Interviewer: The target is a DUF7718 domain-containing protein from Haloferacaceae. What is its site like?

Designer: It is a surface of strands, bordered by loops and a helix, mixing aromatic and charged side chains. Every structure and outcome here is a computed prediction, with nothing measured in a lab.

Interviewer: The target's sequence is: MRGEDSPRDYDREFTTPLEFRVRRRIGYSHDHGMVTRFVVQLEYRFDDGWREVVRFDHDPEGEQDHDVTVEGVHMDVYRDGEKIRSPEIFPPMPANDALTSAEEHLTQHGERYIKRFEEWHDIRRNR

The starting design, a two-helix minibinder of 69 residues, is: NHLSPKIRRALQQQLANLQQELKQLKAAKAGVEAAAEAGDKEAQYELADLKFQIKFVKREIRRVKALLQ

Modelled complex:
Amino acid sequence: MRGEDSPRDYDREFTTPLEFRVRRRIGYSHDHGMVTRFVVQLEYRFDDGWREVVRFDHDPEGEQDHDVTVEGVHMDVYRDGEKIRSPEIFPPMPANDALTSAEEHLTQHGERYIKRFEEWHDIRRNR
Amino acid sequence: NHLSPKIRRALQQQLANLQQELKQLKAAKAGVEAAAEAGDKEAQYELADLKFQIKFVKREIRRVKALLQ
Repeated sequence: MRGEDSPRDYDREFTTPLEFRVRRRIGYSHDHGMVTRFVVQLEYRFDDGWREVVRFDHDPEGEQDHDVTVEGVHMDVYRDGEKIRSPEIFPPMPANDALTSAEEHLTQHGERYIKRFEEWHDIRRNR
Repeated sequence: NHLSPKIRRALQQQLANLQQELKQLKAAKAGVEAAAEAGDKEAQYELADLKFQIKFVKREIRRVKALLQ
């Protein structure tokens, strides 16, 4: 994702390099100690920029209307620049907990998602 | 596992930045605690935000340290 509409829109942003061509981006906004919006995603670098691998988000007032407190915590899965599915990973929960759960999920499973993404795109890793 | 020298340096810098931010957040939290306990609503609001940010930054520090192992 080129991020032209994301980094400026969150109160806090963290971009953490994880390995060659792989990073994790976290953004969140908050009010009175409550998370109002967030994104947690893995990204993969291509020649033309970073692309989404998987994405969790909470944006109840956004166009997509993703509200983890009602709809549960969904992980958008990307292939060829398109969202191909969005399985529910966790049931509905408060947004603060959803942010934490998404972060922990990617800590536990992110390597598997990256390997799958690389296989889908015929990417050879130098490991 | 192995990290490239470039990735390791970036993570070490991020860890140092997070540790400095945690120190600043803790100082700010200490600066508003008395007013918040006395009922100042702005201080109570700020305290809640600082507590959340401290918890978040502590988790990020743990994660970055794990990556550097």

What happens with binder Glu21 to Val and Glu60 to Arg?

Designer: Predicted affinity decreases, so the starting design stays. These glutamates form salt bridges with target Arg12 and Arg24, respectively. The mutant cannot be placed reliably, leaving its contacts unknown, but removing negative charges and adding a positive one plausibly suits those arginines poorly.

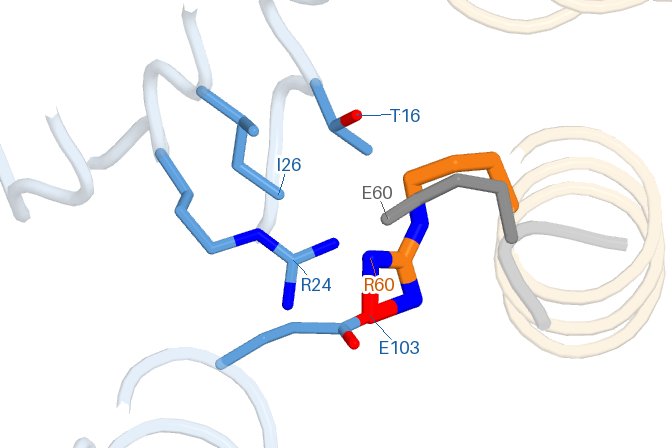
Binder Glu60 to Arg near target Arg24 and Glu103, with the old side chain gray, the new one orange and target residues blue. Each close-up shows one of several predicted models, with close polar atoms joined by dashes; the description keeps to bonds found in a majority of the models.

Interviewer: What about binder Phe52 to Leu, in the second helix?

Designer: It is predicted to bind far more tightly and becomes the best design so far. Phenylalanine lies against target Tyr28, Val35 and Asn96, whereas leucine meets target His30, Gly33 and Val35. Its neighbours adjust too: binder Val57 and Glu60 reach target Phe14, while binder Phe56 trades target Phe14 and Ile26 for Val35. A smaller hydrophobic side chain may let the helix settle better against the strands.

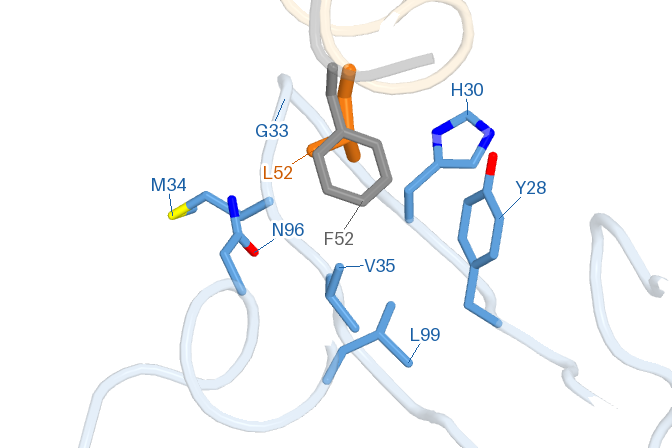
Binder Phe52 to Leu, with target Tyr28, His30, Gly33, Val35 and Asn96.

Interviewer: With Leu52 carried forward, what does binder Ile7 to Gln do?

Designer: Predicted affinity is about the same, and the edit is dropped. In the first helix, isoleucine touches target Glu19; glutamine hydrogen-bonds to that residue's backbone and rests on target Pro17. Binder Gln14 meanwhile loses its packing against target Thr16, so gains and losses may cancel.

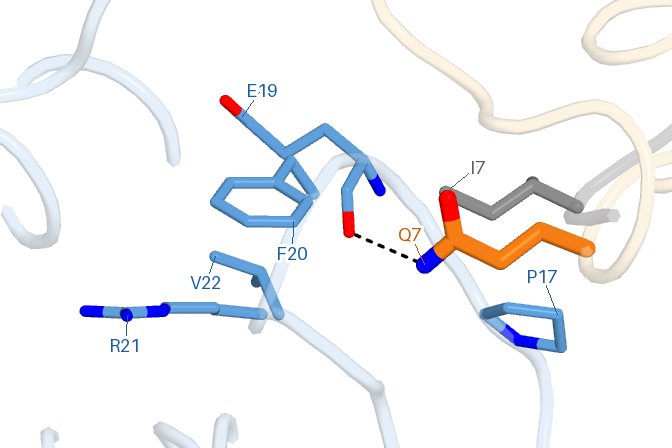
Binder Ile7 to Gln beside target Pro17 and Glu19.

Interviewer: And binder Leu18 to Phe together with Leu52 to His?

Designer: That mutant underperforms badly in silico. Binder Leu18 normally contacts target Phe14, and binder Leu52 fits against target His30, Gly33 and Val35. No trustworthy arrangement emerges for the replacements. Extra bulk at 18 or polarity at 52 could be responsible, but this pair cannot separate them.

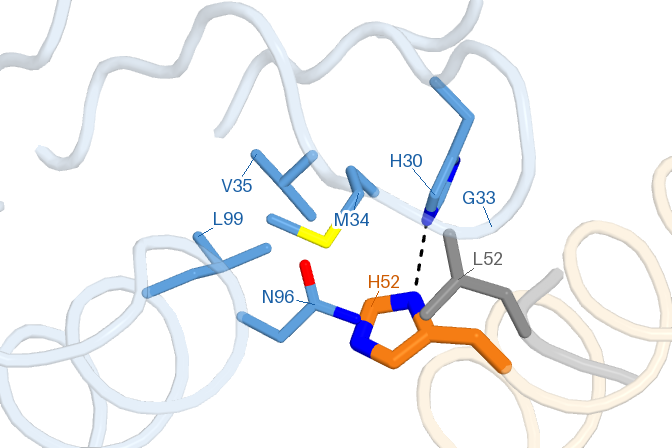
Binder Leu52 to His among target His30, Gly33 and Val35.

Interviewer: How does binder Gln14 to Leu with Gln53 to Glu fare?

Designer: It is predicted to bind much more weakly. Leucine still touches target Thr16 but cannot make glutamine's hydrogen bonds to it and to the target Thr15 backbone. Binder Glu53 stays against target His30 and adds a hydrogen bond there. The cost could come from the lost bonds, the new charge or both.

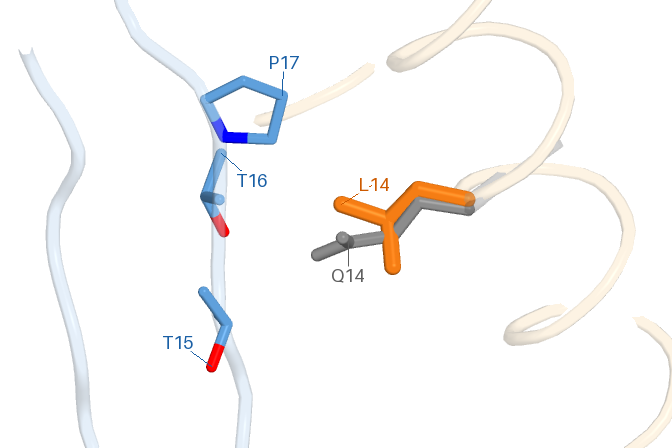
Binder Gln14 to Leu beside target Thr15 and Thr16.

Interviewer: What of binder Leu3 to Ile with Gln14 to Phe?

Designer: Predicted binding is essentially unchanged, so neither is kept. Binder position 3, in a loop, only grazes target Leu18 with either side chain. The new phenylalanine gives up glutamine's hydrogen bonds but lies against target Phe14 as well as Thr16. Those bonds therefore seem replaceable, perhaps when broader packing compensates.

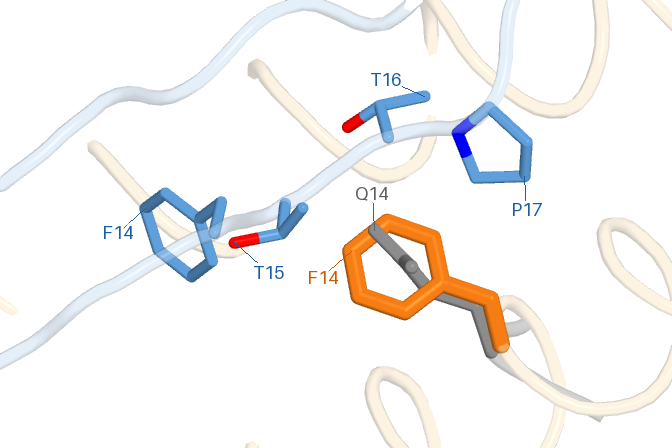
Binder Gln14 to Phe, with target Phe14, Thr15 and Thr16.

Interviewer: What does binder Val57 to Trp give?

Designer: The mutant is predicted to bind worse. Valine touches target Phe14; tryptophan keeps that contact and extends to target Arg12, whose salt bridge with binder Glu21 disappears. The large ring may disturb a charge pair worth more than the added packing.

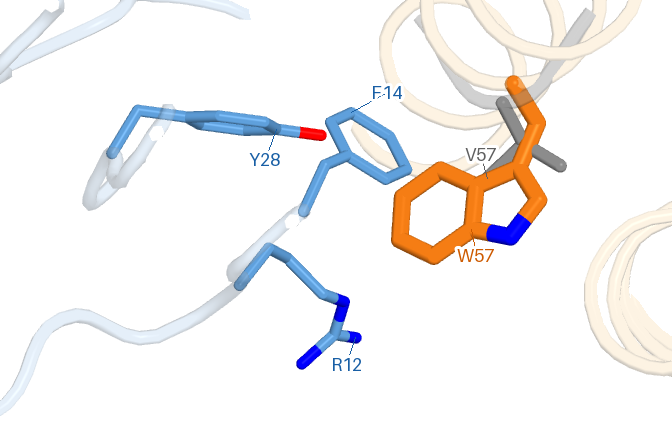
Binder Val57 to Trp near target Arg12 and Phe14.

Interviewer: And binder Asp49 to Leu?

Designer: Predicted affinity decreases sharply. Aspartate nestles against target His30 and His32, hydrogen-bonding to His30 and to the backbone of target His32 and Gly33. Leucine retains only packing against His30. The binder shifts, and its Leu52 and Gln53 lose touch with that histidine. This suggests that aspartate anchors the helix to the target loop through bonds a hydrocarbon side chain cannot make.

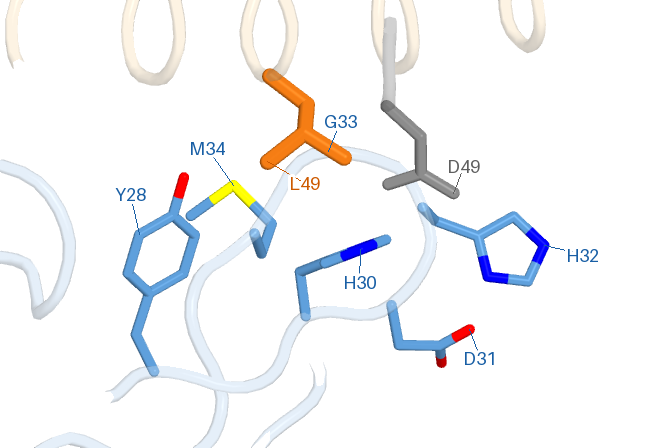
Binder Asp49 to Leu beside target His30, His32 and Gly33.

Interviewer: How about binder Gln14 to His plus Leu67 to Phe?

Designer: Together they are predicted to bind far worse. Histidine preserves the hydrogen bond and packing at target Thr16 but loses the bond to the target Thr15 backbone. Either residue at 67 contacts target Leu18. Elsewhere, binder Ala10 reaches target Pro17, and binder Arg63 stops packing against target Glu103. These modest changes do not readily explain so large a drop.

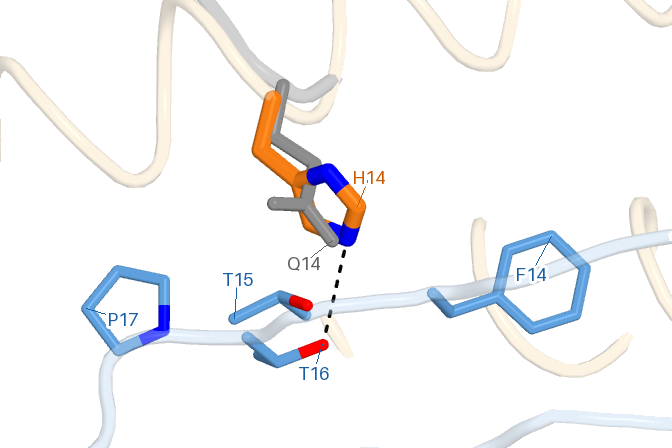
Binder Gln14 to His, with target Thr15, Thr16 and Pro17.

Interviewer: What happens with binder Arg59 to Leu?

Designer: It performs about equally in silico, and arginine stays. Arginine packs against and hydrogen-bonds to target Thr100 and forms a salt bridge with target Glu103, while leucine merely brushes Thr100. Those links to the target helix look attractive, yet apparently add little overall, perhaps because water competes for them.

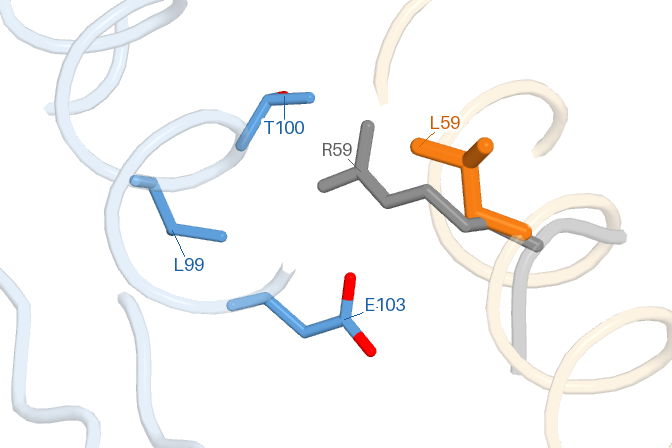
Binder Arg59 to Leu facing target Thr100 and Glu103.

Interviewer: And binder Leu18 to Phe on its own?

Designer: It is predicted to bind more weakly. The ring contacts target Phe14 as leucine does, but binder Gln53 leaves target His30, and binder Glu60 loses a hydrogen bond to target Thr16. Extra bulk may nudge the second helix. The earlier pairing with Leu52 to His suffers more, suggesting that histidine carries its own cost.

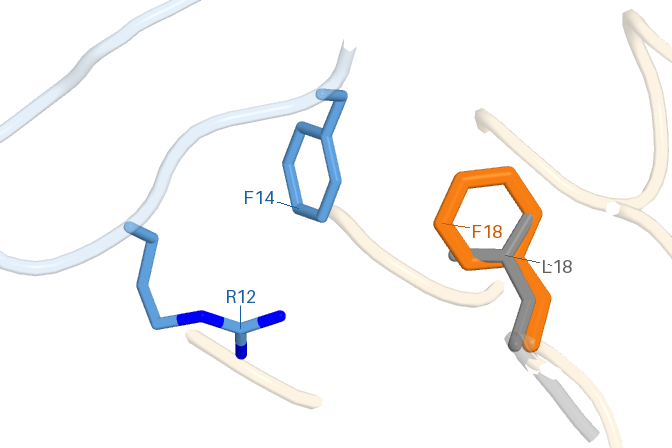
Binder Leu18 to Phe near target Arg12 and Phe14.

Interviewer: What about binder Phe56 to Val with Arg63 to Ser?

Designer: This mutant outperforms the best design so far in silico, and both edits carry forward. Phenylalanine contacts target Tyr28, Val35 and Leu99; valine sits against target Phe14 and Tyr28, and binder Leu52 now reaches Tyr28 too. Arginine at 63 pairs with target Glu103 but lies near the positive target Arg24, whereas serine hydrogen-bonds to Arg24. A closer fit, relief of repulsion or both may help, though neither edit is isolated.

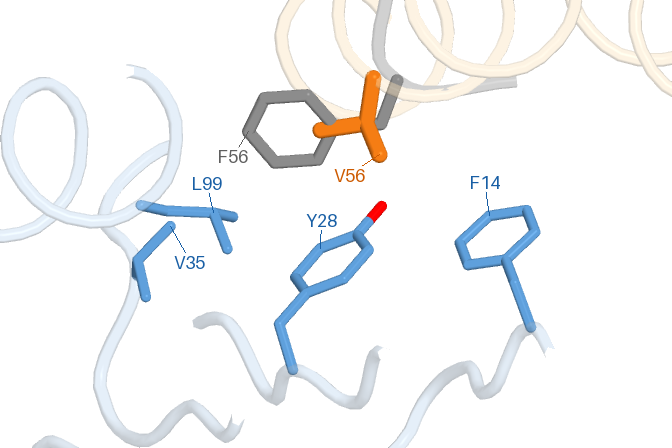
Binder Phe56 to Val among target Phe14, Tyr28, Val35 and Leu99.

Interviewer: On that background, what does binder Glu60 to Phe do?

Designer: Predicted affinity decreases. Glutamate touches target Phe14 and forms a salt bridge with target Arg24, despite the negative target Glu103 nearby. Phenylalanine contacts target Phe14, Ile26 and Glu103 but forfeits the bridge. Binder Leu52 also loses target Tyr28, and binder Val56 loses target Phe14. The new packing seemingly cannot repay those losses.

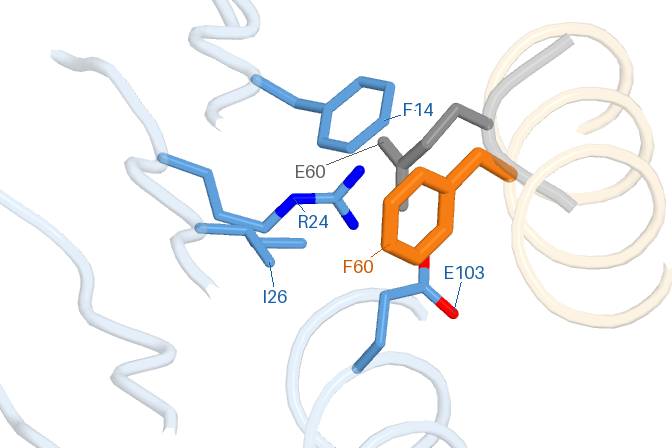
Binder Glu60 to Phe, with target Phe14, Arg24, Ile26 and Glu103.

Interviewer: And binder Leu11 to Glu with Gln53 to Leu?

Designer: The pair is predicted to bind much worse. Position 11 still touches target Pro17, though a charged group is a less natural partner for that nonpolar ring. Position 53 moves from target His30 to target Arg12 and Tyr28, and binder Asp49 loses its packing against target His32. Either edit could drive the decline.

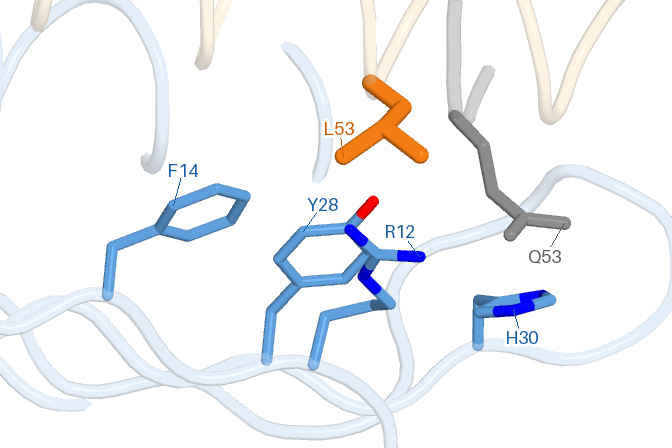
Binder Gln53 to Leu near target Arg12, Tyr28 and His30.

Interviewer: How does binder Glu21 to Tyr compare?

Designer: It underperforms in silico. Tyrosine lies against target Arg12 and hydrogen-bonds to it, replacing the salt bridge, while binder Val56 loses contact with target Phe14. The arginine appears to prefer a negative partner, consistent with the earlier mutant carrying valine here.

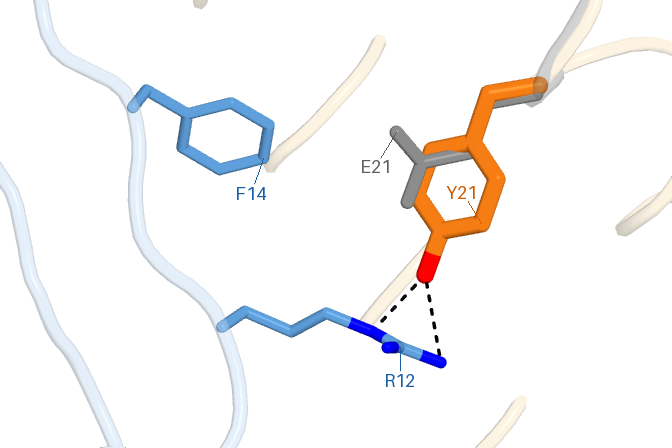
Binder Glu21 to Tyr beside target Arg12 and Phe14.

Interviewer: What comes of binder Gln14 to Val with Glu60 to Asp?

Designer: Predicted affinity decreases greatly, and neither is kept. Valine touches target Phe14, abandoning glutamine's hydrogen bond and packing at target Thr16. Aspartate stays by target Phe14 and Glu103 but pairs with target Arg12 instead of Arg24. Binder Gln53 and Val56 also lose target His30 and Phe14, respectively. Side-chain reach may matter at both positions, but their shares are unknown.

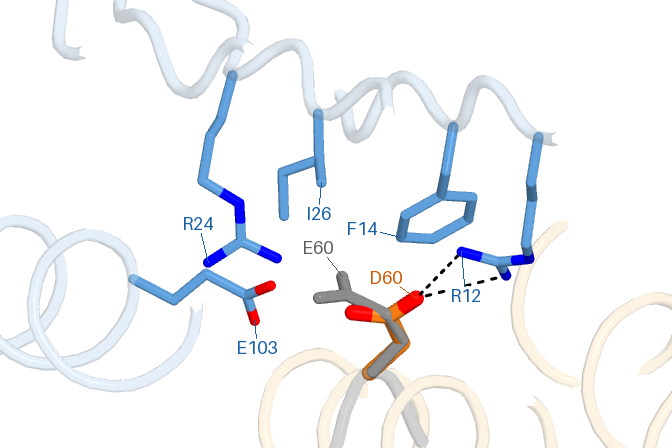
Binder Glu60 to Asp, with target Arg12, Phe14, Arg24 and Glu103.

Interviewer: Which design is best overall?

Designer: The one with binder Phe52 to Leu, Phe56 to Val and Arg63 to Ser. It is predicted to bind far more tightly than the start, with a confidently modelled interface.

Its sequence is: NHLSPKIRRALQQQLANLQQELKQLKAAKAGVEAAAEAGDKEAQYELADLKLQIKVVKREIRSVKALLQ

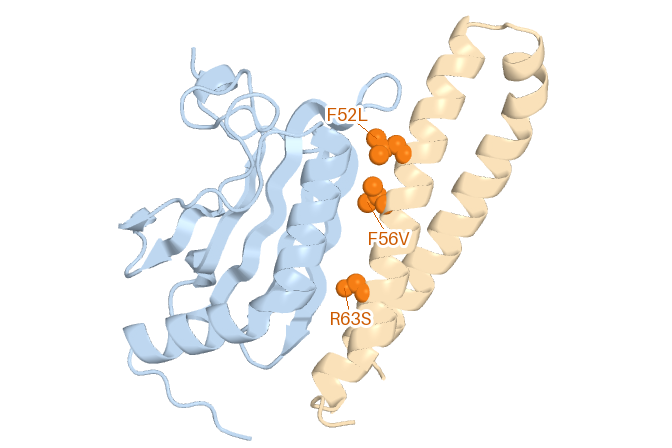
The whole final complex, with the target pale blue, the binder pale orange and side chains that differ from the start as orange spheres.

Interviewer: So what does this target want from a binder?

Designer: The predictions favor compact hydrophobic side chains in the middle of the second helix. Binder Leu52, against target Tyr28, His30, Gly33 and Val35, has the clearest support; binder Val56 and the small, polar Ser63 are supported as a pair. Around them, the predictions favor acidic anchors: binder Asp49 at target His30 and its adjoining loop, binder Glu21 at target Arg12, and binder Glu60 at target Arg24.

They also favor keeping binder Leu18 against target Phe14. Binder Leu11, Gln14 and Gln53 are sensible to retain, although that evidence comes from paired edits, and phenylalanine appears tolerated at 14. Binder positions 3, 7 and 59 accept the replacements tried. What the predictions discourage is aromatic bulk at binder positions 18, 52, 57 and 60, and trading an acidic anchor for more packing.